User: The target is the DUF2249 domain-containing protein from Vibrio tapetis.

Target sequence: MDLQQVTSLDVSELEPPQPMQLITAALQKLAIGEVVSVKHRRIPFPLFDMLAGRFDYFCDEITSSHYQIYFWQLKDSKAKALAEHLSLNSRSKDQRDLEKLDLEKLALKKLGNHKSSSEHDK

Starting binder: MKFYKIREVLREAFGDSRIYLFAKKEGDFVYVYFLFESEEKESAYVAKMPLKDFEKYLKKGPEYLLGYIMDRAGEKIPPEEFEKAKKKAKKEL

Every structure and binding effect discussed here is computed, with nothing measured.

What comes of mutating the binder's glutamate 12 to aspartate and alanine 13 to leucine?

Expert: Predicted binding is stronger, making this candidate the reference. In the binder's first helix, Ala13 only grazes the target's Thr24, whereas leucine packs against Thr24 and Phe55, plausibly filling a hydrophobic space. Position 12 trades one faint contact for another, so leucine is the likelier contributor.

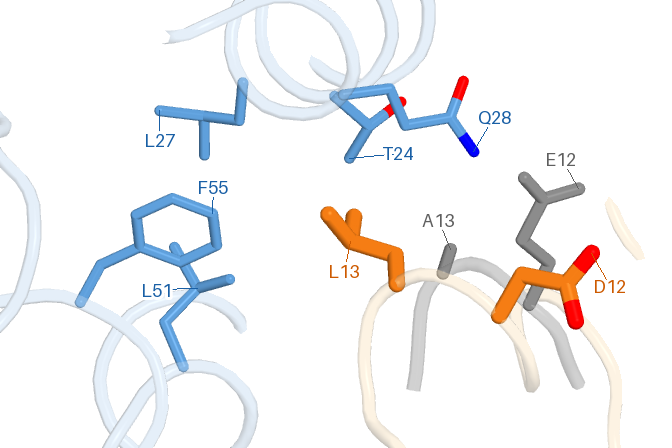
Leucine replacing Ala13 and aspartate replacing Glu12 near target Thr24 and Phe55, with the old binder overlaid on the new pose (old side chains gray, new orange, target blue). The close-ups each come from a single predicted structure, whose polar contacts are dashed; the text goes by what most predictions agree on, which may be fewer bonds.

User: What about leucine 13 to isoleucine, phenylalanine 14 to asparagine, glutamate 63 to aspartate and tyrosine 68 to glutamine?

Expert: Predicted binding is much weaker, with no reliable pose. In the reference, Phe14 rests on the target's Met50 and Leu51, and Tyr68 on its Pro16. Polar replacements probably suit those nonpolar surfaces poorly.

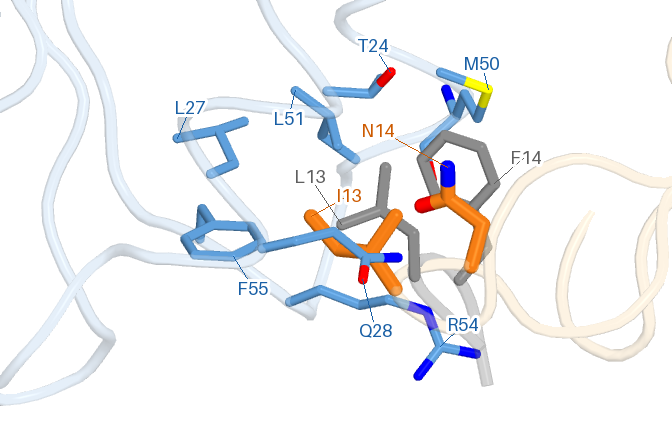
Isoleucine replacing Leu13 and asparagine replacing Phe14, near target Thr24, Met50, Leu51 and Phe55.

User: Phenylalanine 14 to tyrosine, with isoleucine 19 to threonine?

Expert: The pair is computed to be unfavorable. Both original residues pack against the target's Met50, and each mutation introduces a hydroxyl that may be costly to bury. The resulting pose is too uncertain to check this.

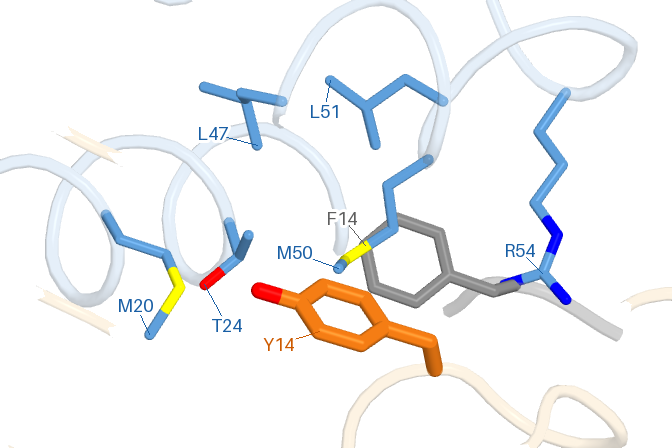
Tyrosine replacing Phe14, near target Met50 and Leu51.

User: How do leucine 13 to histidine and lysine 76 to glutamate fare?

Expert: They weaken predicted binding and leave the pose unresolved. Histidine is more polar than the leucine lying against the target's Phe55, and glutamate could repel the target's Asp49, which Lys76 lightly touches.

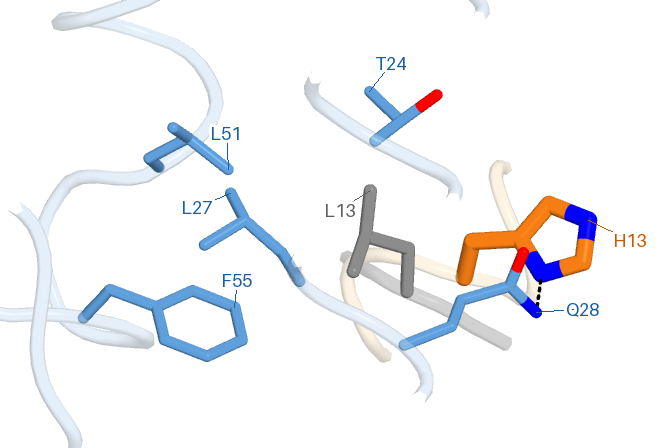
Histidine replacing Leu13, near target Thr24 and Phe55.

User: And isoleucine 19 to arginine, tyrosine 68 to methionine and lysine 76 to serine?

Expert: Predicted binding is weaker, without a dependable pose. The candidate puts a charge where Ile19 meets the target's Met50 and removes the ring lying on its Pro16. Either could matter.

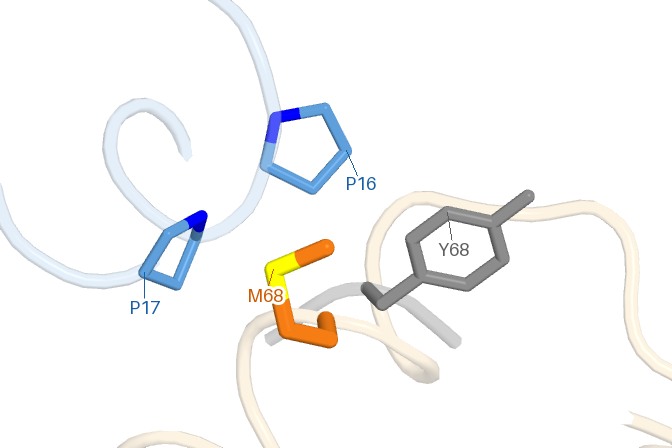
Methionine replacing Tyr68, near target Pro16 and Pro17.

User: What happens with tyrosine 68 to serine, isoleucine 69 to proline and methionine 70 to arginine?

Expert: This is computed to be highly unfavorable, and no trustworthy pose emerges. All three sit in the binder's third helix, which proline may disrupt. Arginine also brings charge to where Met70 nestles among the target's hydrophobic Met20, Leu47 and Met50.

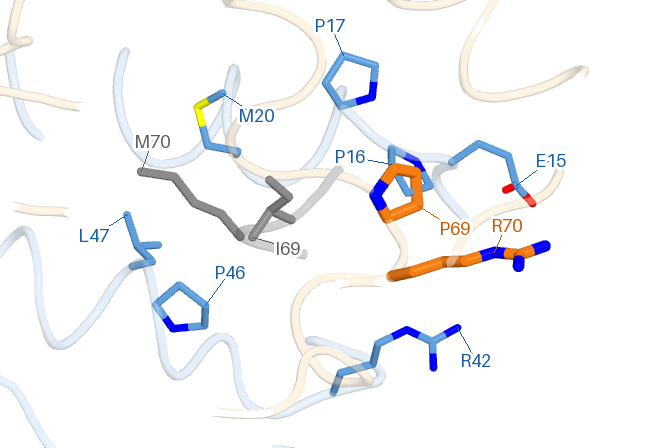
Arginine replacing Met70 and proline replacing Ile69 near target Met20, Pro46 and Leu47, with the candidate overlaid on the reference pose.

User: Leucine 13 to glutamine, plus lysine 41 to histidine?

Expert: Weaker binding is predicted, with the binder's placement uncertain. Glutamine makes the side chain facing the target's Thr24 and Phe55 polar, while histidine probably gives up Lys41's salt bridge to the target's Asp49.

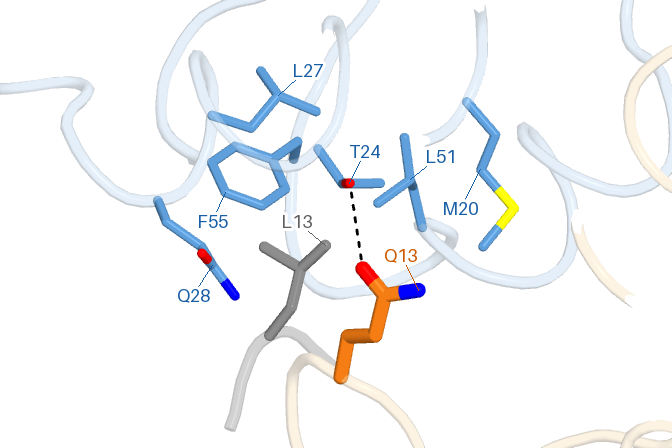
Glutamine replacing Leu13, near target Thr24 and Phe55.

User: What about tyrosine 45 to methionine and arginine 72 to tryptophan?

Expert: Predicted binding is essentially unchanged, so the reference stays. Met45, on the binder's third strand, still packs on the target's Pro46 and Asp49 but loses tyrosine's hydrogen bond to Asp49. Trp72 contacts the target's Arg42 without arginine's like-charge repulsion, so the effects may cancel.

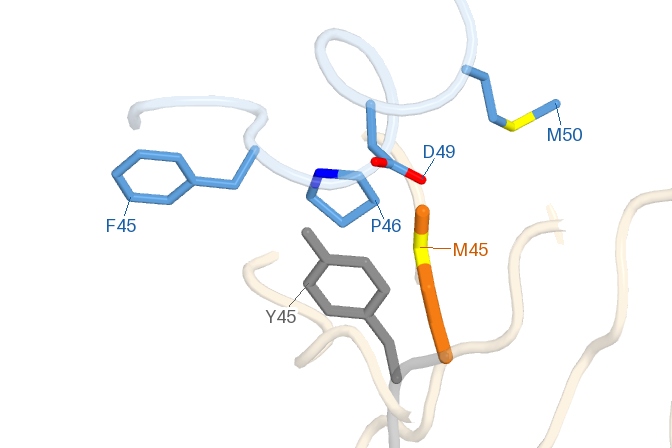
Methionine replacing Tyr45, near target Phe45, Pro46 and Asp49.

User: How about valine 9 to isoleucine, serine 17 to lysine and glycine 74 to proline?

Expert: The set is computed to be favorable and becomes the reference. None of the original residues holds a steady target contact. Now two binder loops engage: Lys17 hydrogen bonds to the backbone of the target's Met50 and Ala52, and Pro74 packs on its Pro46. These gains may outweigh lost packing elsewhere, including Ile19's.

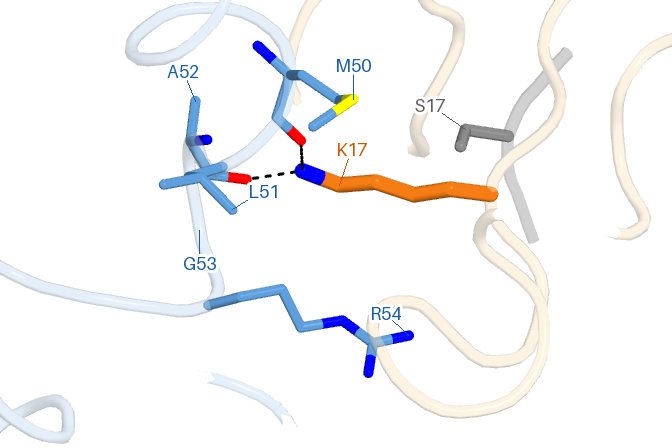
Lysine replacing Ser17, near target Met50 and Ala52.

User: Phenylalanine 14 to lysine and glutamate 63 to arginine?

Expert: Predicted binding weakens. Lys14 packs on the target's Arg54 and Phe55 but loses Phe14's contact with Leu51 and its backbone hydrogen bond to Arg54. Placing a positive charge beside that arginine may also hurt. Position 63 makes no steady contact either way.

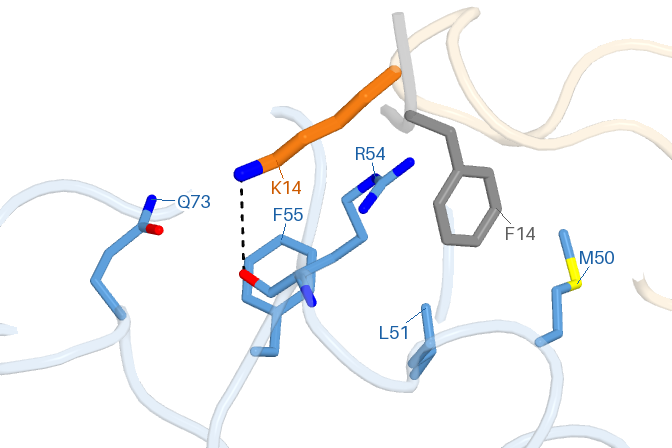
Lysine replacing Phe14, near target Leu51, Arg54 and Phe55.

User: And phenylalanine 14 to leucine, with glutamate 39 to proline?

Expert: Predicted binding is much stronger, and both mutations enter the reference. Direct contacts hardly explain it: Leu14 only brushes the target's Met50 and Arg54, and Pro39 has no steady target contact. However, the binder's Asp12 gains a backbone hydrogen bond to Arg54, and Leu13 reaches Met50. Perhaps the smaller side chain lets the helix settle, or proline stiffens its loop.

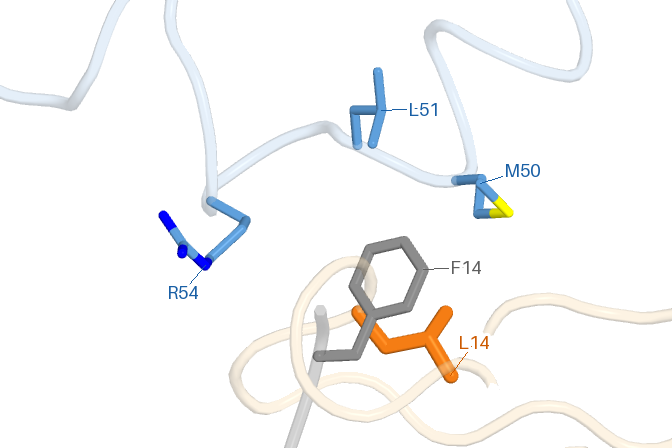
Leucine replacing Phe14, near target Met50, Leu51 and Arg54.

User: What follows from phenylalanine 36 to glutamine, tyrosine 45 to phenylalanine and aspartate 71 to tyrosine?

Expert: Far weaker predicted binding, and no credible pose. The mutations remove Phe36's ring from the target's Asp49 and Met50, Tyr45's hydroxyl from Asp49, and Asp71's hydrogen bond to the target's Met20 backbone. Tyrosine may also be too bulky at 71.

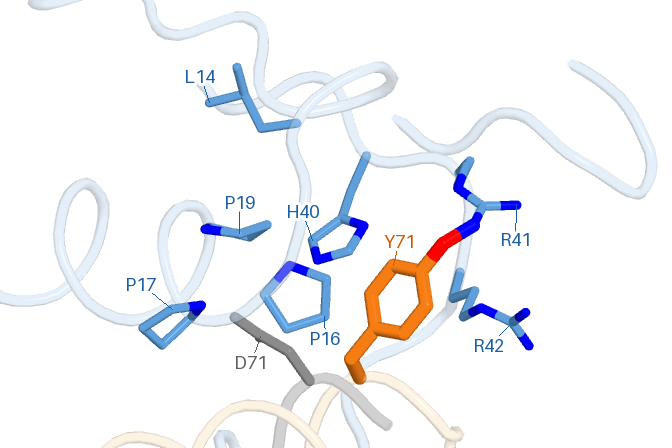
Tyrosine replacing Asp71, near target Pro16, Pro19 and Arg42.

User: Glutamate 42 to serine and alanine 85 to asparagine?

Expert: Predicted binding stays about level, and neither is kept. That fits two binder positions lacking steady target contacts before and after.

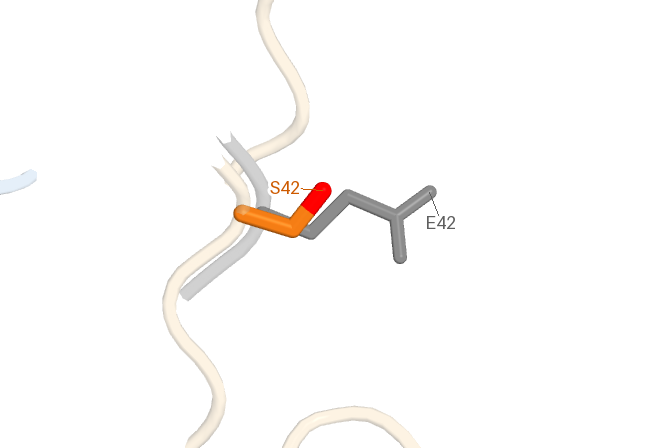
Serine replacing Glu42, with no target residue close enough to draw.

User: What about leucine 13 to valine, tyrosine 68 to tryptophan, methionine 70 to phenylalanine and lysine 76 to arginine?

Expert: Although each keeps its chemical class, together they are computed to be strongly unfavorable, leaving the pose in doubt. Shape may be why: valine is shorter than Leu13, which spans the target's Thr24, Gln28, Met50 and Leu51, and phenylalanine is stiffer than the closely packed Met70.

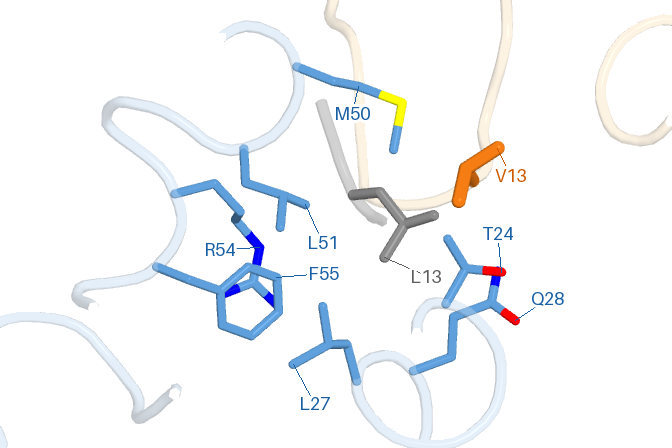
Valine replacing Leu13 near target Thr24, Met50 and Leu51, with the candidate overlaid on the reference pose.

User: Leucine 13 to alanine, phenylalanine 36 to glutamine, serine 43 to threonine and tyrosine 45 to phenylalanine?

Expert: Predicted binding is far weaker, with no convincing pose. Alanine presumably vacates the space Leu13 fills, while the other mutations alter three strand residues that contact the target's Asp49. Their separate effects are unknown.

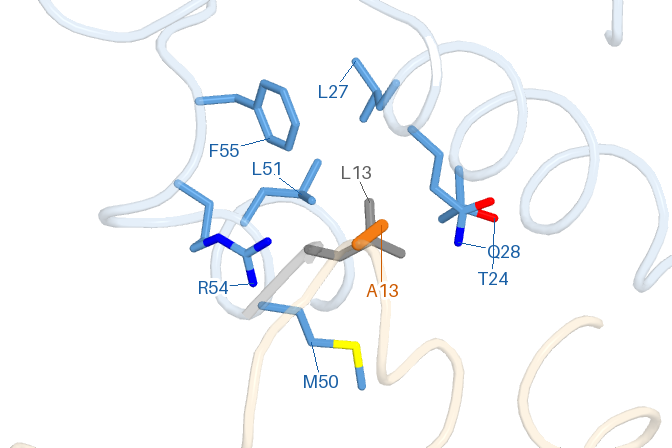
Alanine replacing Leu13, near target Thr24, Met50 and Leu51.

User: And lysine 41 to glutamate, lysine 60 to valine, glycine 67 to leucine and arginine 72 to isoleucine?

Expert: These strengthen predicted binding and give a new reference. Gly67, in the binder's third helix, scarcely touches the target, whereas leucine packs on its Met20 and Gln21 and should suit a helix better. Ile72 keeps the contact with the target's Pro16, and position 60 has no steady contact. Lys41's salt bridge to Asp49 disappears, so it seems dispensable here.

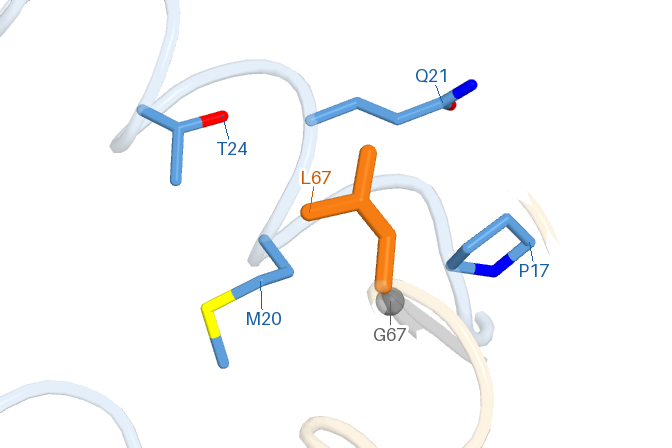
Leucine replacing Gly67, near target Met20 and Gln21.

User: Which design is best overall?

Expert: That latest reference, with a confidently modelled interface and much stronger predicted binding than the start.

Its sequence: MKFYKIREILRDLLGDKRIYLFAKKEGDFVYVYFLFESPEEESAYVAKMPLKDFEKYLKVGPEYLLLYIMDIAPEKIPPEEFEKAKKKAKKEL

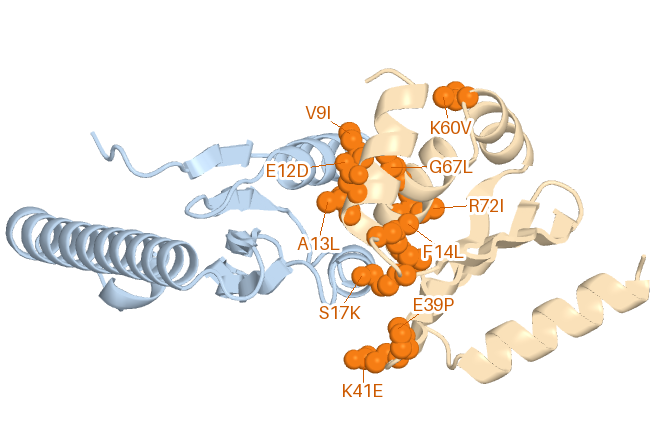
The final complex, with the target pale blue, the binder pale orange and side chains that differ from the start as orange spheres.

User: What does this target want from a binder?

Expert: The predictions favor well-fitted hydrophobic side chains, although every candidate combines mutations, so individual roles are inferred. Binder Leu13 covers the target's Thr24, Leu27, Met50, Leu51 and Phe55, with Leu14 alongside on Met50. Leu67 and the flexible Met70 flank the target's Met20. The rings of Tyr64 and Tyr68 meet the target's Pro16 and Pro17 patch, Phe34 and Pro74 meet its Pro46, and Phe36 its Met50.

Polar partners complete the modelled interface: Lys17 and Asp71 hydrogen bond to the target's backbone, while Ser43, Tyr45 and Lys76 engage its Asp49.

The predictions argue against smaller, beta-branched or polar residues at binder position 13, polar or charged ones at 14, charge or rigid bulk at 70, proline within the third helix, and changing several of Asp49's partners at once.